# Design review of a minibinder against a PARP-type domain-containing protein

The target is a PARP-type domain-containing protein from a marine sediment metagenome, or possibly one domain of it.

Target sequence: MIIGIIHVNRKKGRPSQCRICKEDISAGEVHAVVIMRYGKGQEAVFKLRATQGKAMTKKSGLKYRRLHLKDCLAMWLVTVYHYRSEARRERKGGRPPLPIMDLEEKSIRHKLVRRRAEVLRQINAADDNTRIVKLAHRLEEIQDKLEIPVTPPHERNLHRRMILGKVDRKITVAKEEQS

Starting binder: QDDDTTVILEIEFDDDGKLTGTIIVETDYGVMSIDIVKPYSDPKGKYSDFLSDFIEAIEDFIEILKESEGDNEEAILYLELIIEVLELVIELLQ

Predicted structure:
Amino acid sequence: MIIGIIHVNRKKGRPSQCRICKEDISAGEVHAVVIMRYGKGQEAVFKLRATQGKAMTKKSGLKYRRLHLKDCLAMWLVTVYHYRSEARRERKGGRPPLPIMDLEEKSIRHKLVRRRAEVLRQINAADDNTRIVKLAHRLEEIQDKLEIPVTPPHERNLHRRMILGKVDRKITVAKEEQS
Amino acid sequence: QDDDTTVILEIEFDDDGKLTGTIIVETDYGVMSIDIVKPYSDPKGKYSDFLSDFIEAIEDFIEILKESEGDNEEAILYLELIIEVLELVIELLQ
Repeated sequence: MIIGIIHVNRKKGRPSQCRICKEDISAGEVHAVVIMRYGKGQEAVFKLRATQGKAMTKKSGLKYRRLHLKDCLAMWLVTVYHYRSEARRERKGGRPPLPIMDLEEKSIRHKLVRRRAEVLRQINAADDNTRIVKLAHRLEEIQDKLEIPVTPPHERNLHRRMILGKVDRKITVAKEEQS
Repeated sequence: QDDDTTVILEIEFDDDGKLTGTIIVETDYGVMSIDIVKPYSDPKGKYSDFLSDFIEAIEDFIEILKESEGDNEEAILYLELIIEVLELVIELLQ
């Protein structure tokens, strides 16, 4: 339930890693710092925005996340708002229950889910159409093995849905340019 | 001096489902702020409508900064970039 205070300024000091894409934010680059709090007392923390540094040094409930300003901040805003809005309106608490599976099947499925997420990230980062097409075939293989119908838990995440949409467009363009 | 420009964007989602927004500009010339308190009356969560109104308020704030005393070029740049971000958020929500 935190939507934080967002500071937009130039990155001071050494480069820092973006929380969303994991790439560096260069020194002097205009970036965003999201100030988050987990748990109780969220309102009091936001009222201290002019003195945010003191609140961080006194109480251990505040988290800072550095983001690239444009795409990464936009993804953050959509993901945090939509996820928390849906959770508040429909139900509280975590992801929907998974189908009942034995321990070995759960382990195999977990590995495939992690591998799928990695392949999606690779497609999203790729610039070479030949590589994108290869990764798309790998993605299809993984998704065929994940025959769990309708709304896998990770696909209810709005951030991942945006990634899937971008990846689908990249695959379509890459396949058209090779034909 | 220009290195110390910070634009603070606050979007708060309260327990009643109301959205509020605040923009604060901090420069060596002082602190200027606008508050956008729009009762979010749509029960279906039209975040994009709030963001559109927020963008309009930011555009008005940019005009105020252009007329204000002091060097606000860096703050205006950041506010224009924030508008681009909010427009992207609106597009992604559709």

All structures and outcomes here are computed predictions, not measurements, and real binding may differ.

Candidate 1. With T6→D + G45→S in the starting binder, predicted affinity is about the same. On the binder's first strand, D6 lies against target H7 as threonine does and adds hydrogen bonds to target H7 and N9. Binder loop position 45 makes no lasting contact in either form. The starting binder remains the parent sequence, the best design so far and the one that receives the next edits.

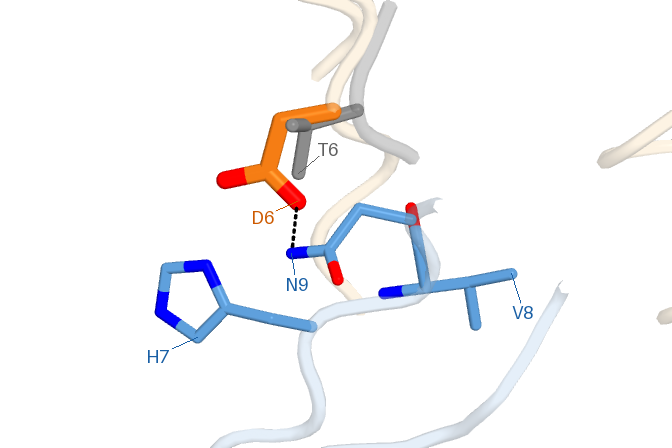
T6→D beside target H7, V8 and N9, with the old side chain gray, the new one orange and target residues blue. Here and below, any dashes link polar atoms that lie close in one sampled model; the text follows the consensus of the predictions, so the two can differ.

Candidate 2. L9→R + E10→K + Y40→H sends computed binding sharply down. In the parent sequence, L9 pairs its backbone with target I6 and rests against that residue, E10 touches target I5, and Y40 only grazes target Y81. The edited binder cannot be placed reliably, so its contacts are unknown. Two positive charges may suit this hydrophobic stretch of target strand poorly.

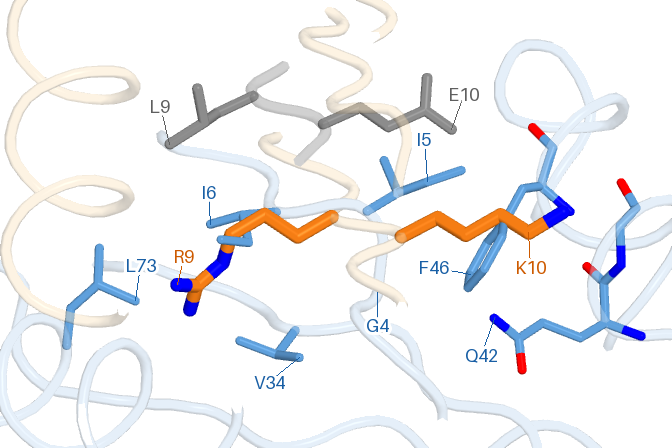
L9→R + E10→K overlaid on the parent sequence's pose, near target G4, I5, I6 and F46.

Candidate 3. Y47→N + L88→Y has a roughly neutral predicted effect. The smaller N47 nearly loses contact with target Y81, while Y88 meets target D71 and A74 as leucine does. The binder shifts, gaining a backbone hydrogen bond from its I11 to target G4 but losing packing elsewhere, and these changes may cancel.

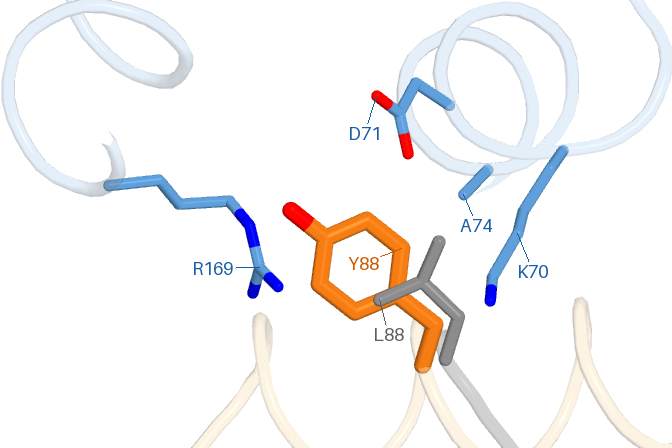
L88→Y with target K70, D71 and A74.

Candidate 4. After F13→L + L92→E, computed binding holds about level. L13 keeps the contact with target I3, loses target Y81 and forms a backbone hydrogen bond with target M1. E92 still reaches target V78 but no longer M162. An aromatic ring at binder position 13 appears dispensable here.

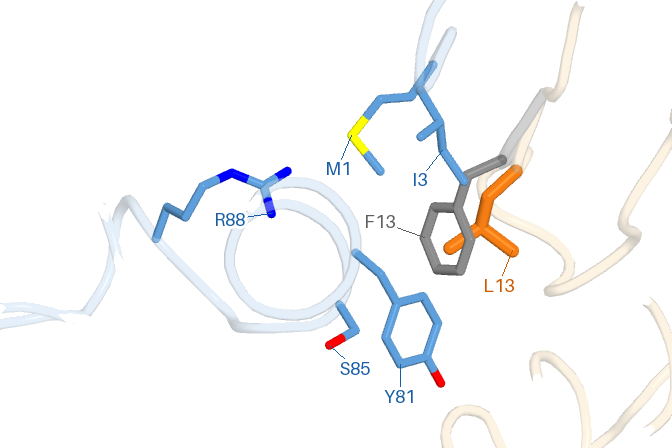
F13→L among target M1, I3, Y81, S85 and R88.

Candidate 5. V7→I + I24→A + L93→Y leaves predicted affinity essentially unchanged. I7 preserves the hydrogen bond to target V8, which uses only backbone atoms, and binder position 24 has no stable contact before or after. Y93 extends from target V78 to Y81, but the extra aromatic contact comes with lost packing against target I6 and N9.

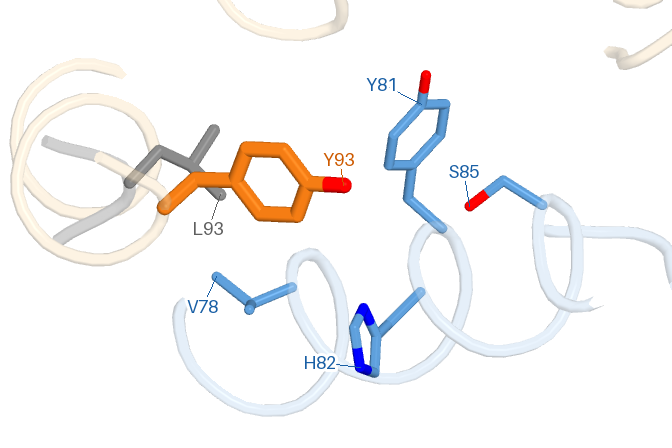
L93→Y next to target V78, Y81 and H82.

Candidate 6. For L9→D + E10→D, the predicted effect is strongly negative. The original pair lies against target I6 and I5, whereas the edited binder has no dependable placement. Aspartate is short, charged and a poor strand former, so two in a row plausibly undermine both hydrophobic contact and backbone pairing.

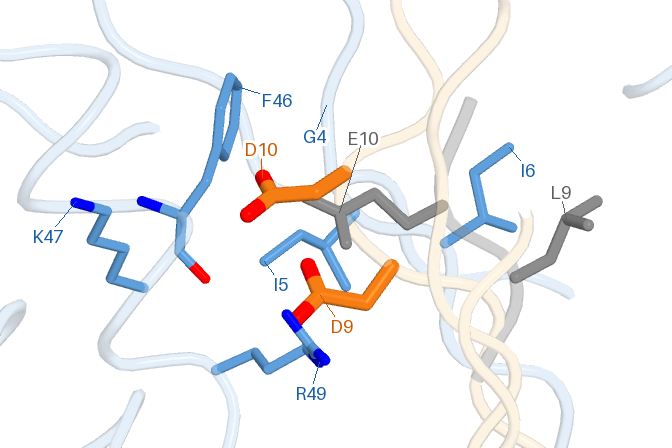
L9→D + E10→D superimposed on the parent sequence's pose, with target I5, I6, F46 and K47.

Candidate 7. With E10→I + E91→K, the modelled interface improves. I10 sits against target I5 as glutamate does, though the binder settles differently, and position 91 has no persistent contact either way. Isoleucine favors strands and offers a fully hydrophobic partner to target I5, making it the likelier cause, although neither edit is tested alone. Both are carried into the new parent sequence.

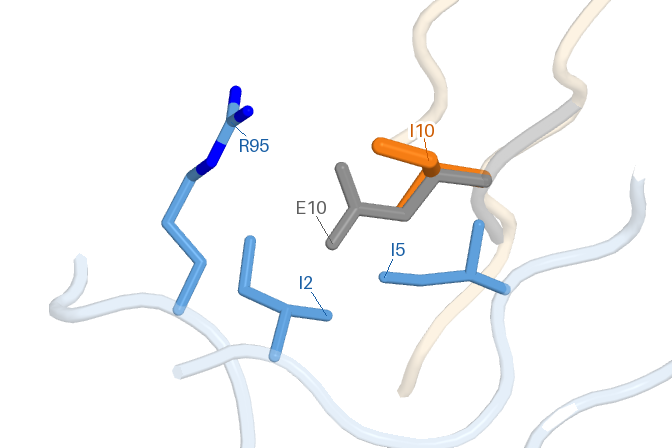
E10→I near target I2 and I5, with the earlier binder overlaid on the new pose.

Candidate 8. Y47→F + Y78→L + V89→A gives higher predicted affinity. F47 gives up tyrosine's hydrogen bond to the backbone of target L77 and instead packs against that residue, while keeping target Y81. L78 retains target V8 and V30 but loses N9, and A89 retains target A74 but loses L77 and V78. The binder moves, bringing its I8 against target T51 and its I11 against target L77. Smaller nonpolar side chains may let it seat better, but the credit cannot be divided. All three edits join the parent sequence.

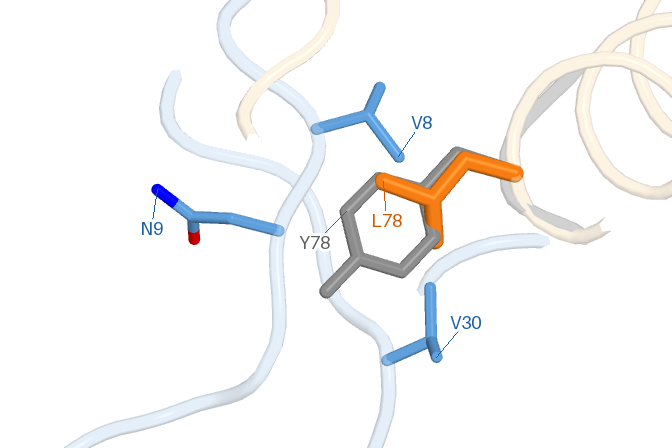
Y78→L beside target V8, N9 and V30, with the earlier binder overlaid on the new pose.

Candidate 9. With I10→Q + E74→Y + L93→I, computed binding goes down. In the parent sequence I10 touches target I5, K47 and T51, of which Q10 keeps only I5, and binder E12 also loses its salt bridge to target K47. Y74 replaces a salt bridge to target R10 with a hydrogen bond and packing, while I93 stays on target V78. Reduced hydrophobic contact, the lost charge pairs or both could be responsible.

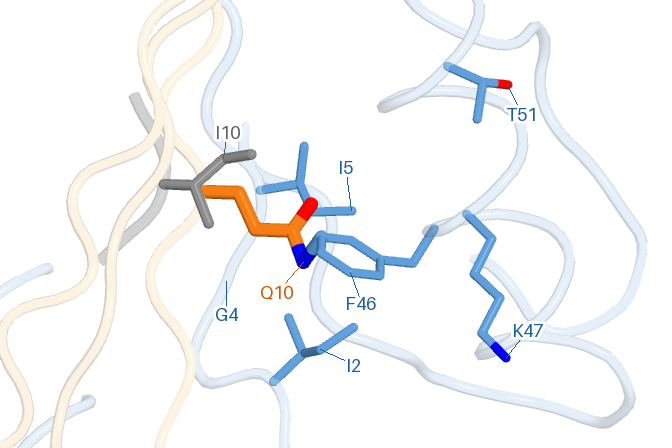
I10→Q with target I5, K47 and T51.

Candidate 10. Under L19→M + E84→D + V85→R, the modelled interface deteriorates. M19 leaves target Y81 and only brushes target I3, and the shorter D84 loses the salt bridge to target K70. Binder V85 nestles among target L69, K70, L73 and A74, but arginine reaches only the first two. A long, positive side chain probably fits poorly in this largely hydrophobic patch beside a lysine, though the other edits may contribute.

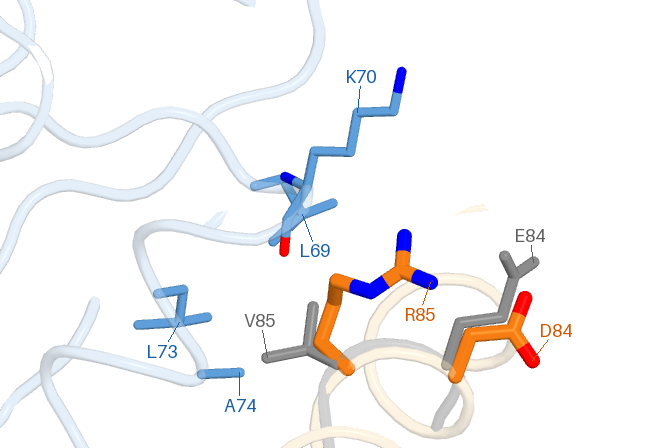
E84→D + V85→R facing target L69, K70, L73 and A74.

Candidate 11. F13→Q + E26→K makes little difference to predicted affinity. Q13 keeps the backbone hydrogen bond to target M1 and packing against target I3 and R88, and it trades the ring's other contacts for hydrogen bonds to target S85 and R88. K26 meets target G53, where glutamate only skims target T51. The partly polar surroundings of position 13 seem to accept an amide as readily as a ring.

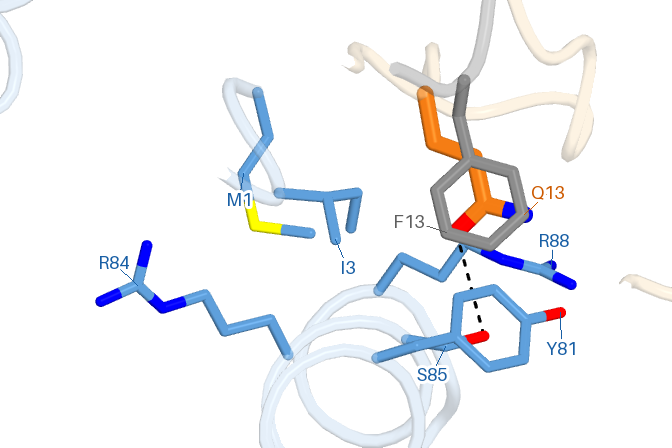
F13→Q among target M1, I3, S85 and R88.

Candidate 12. L77→E + E84→K keeps computed binding about where it is. Binder E77 turns a glancing contact with target R10 into a salt bridge, while K84 loses the bridge to target K70. One charge pair may compensate for the other, or neither may matter much.

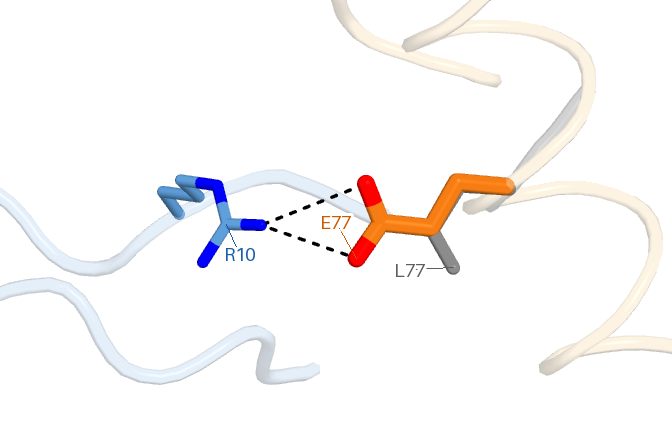
Binder edit L77→E beside target R10.

Candidate 13. With D4→V + L9→E, predicted affinity is far lower. V4 loses the salt bridge to target K12, and E9 lies against target I5 instead of pairing with I6. The strand slips by one residue: binder T6 and I8 take over the backbone hydrogen bonds to target V8 and I6 from binder positions 7 and 9. Together with candidates 2 and 6, this suggests that a charge at position 9 disrupts the pairing, although each case includes other edits.

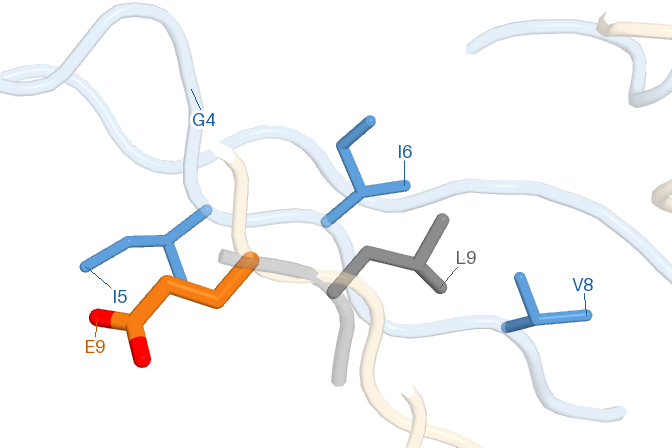
L9→E alongside target G4, I5, I6 and V8.

Candidate 14. The predicted effect of L78→E + L81→W + L86→F is negative. E78 keeps target V8 but loses V30. W81 adds target K70 to its contacts with V30 and L69, and F86 rests on target L77, which leucine hardly reaches. Despite these additions, the binder shifts and its I11 leaves target L77. A charge beside the target valines, excess bulk on the helix, or both may explain the result.

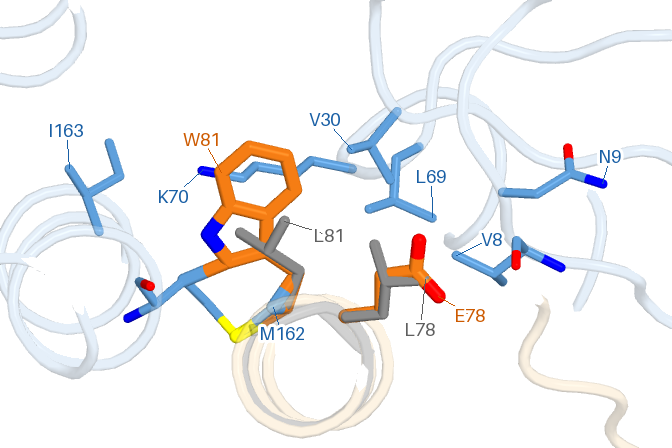
L78→E + L81→W near target V8, V30, L69 and K70, with the earlier binder overlaid on the new pose.

Candidate 15. F13→D + F47→M + L77→P brings computed binding down. D13 gains a salt bridge to target R84 but loses packing against target M1, S85 and R88. M47 keeps target Y81 and loses target L77. Binder P77 makes no stable contact, yet proline can distort a helix, which may be why nearby binder L78 and L81 lose target V8 and V30, respectively. The three effects cannot be separated.

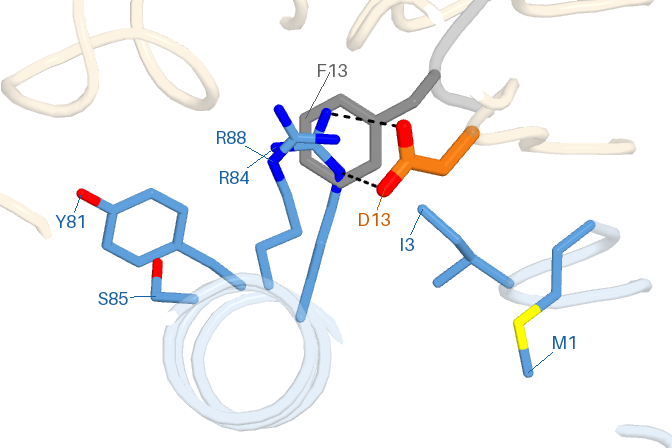
F13→D with target M1, I3, R84 and R88.

The best design overall is candidate 8, which carries E10→I + Y47→F + Y78→L + V89→A + E91→K. Its predicted affinity is higher than the starting binder's, and its interface is modelled with confidence.

Final binder: QDDDTTVILIIEFDDDGKLTGTIIVETDYGVMSIDIVKPYSDPKGKFSDFLSDFIEAIEDFIEILKESEGDNEEAILLLELIIEVLELAIKLLQ

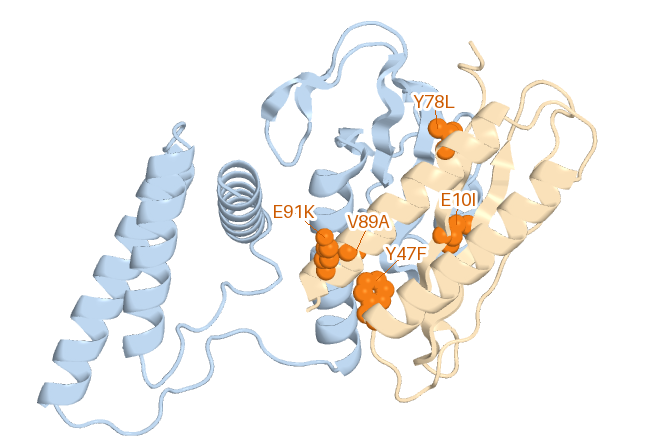
The whole final complex, with the target pale blue, the binder pale orange and side chains that differ from the start as orange spheres.

The predictions favor a binder whose first strand pairs with the target's N-terminal strand, through backbone hydrogen bonds from binder V7, L9, I11 and F13. Hydrophobic side chains appear best in the middle, with L9 against target I6 and I10 against target I5, K47 and T51. Binder position 13 is more permissive, accepting leucine or glutamine in the combinations tried.

On the binder's helices, the predictions favor nonpolar side chains without excess bulk: F47 against target L77 and Y81, L78 and L81 around target V30, V85 between target L69 and A74, A89 on target A74, and L92 and L93 on target V78. Positions 88, 92 and 93 tolerate some variation. Binder D4, E12, E74 and E84 pair with target K12, K47, R10 and K70, respectively, though no single bridge is shown to be essential. The clearest thing to avoid is a charge at binder position 9. With less certainty, since the edits come in groups, the predictions also disfavor polar residues at 10, charges at 78 or 85, added bulk at 81 and 86, and proline within the second helix.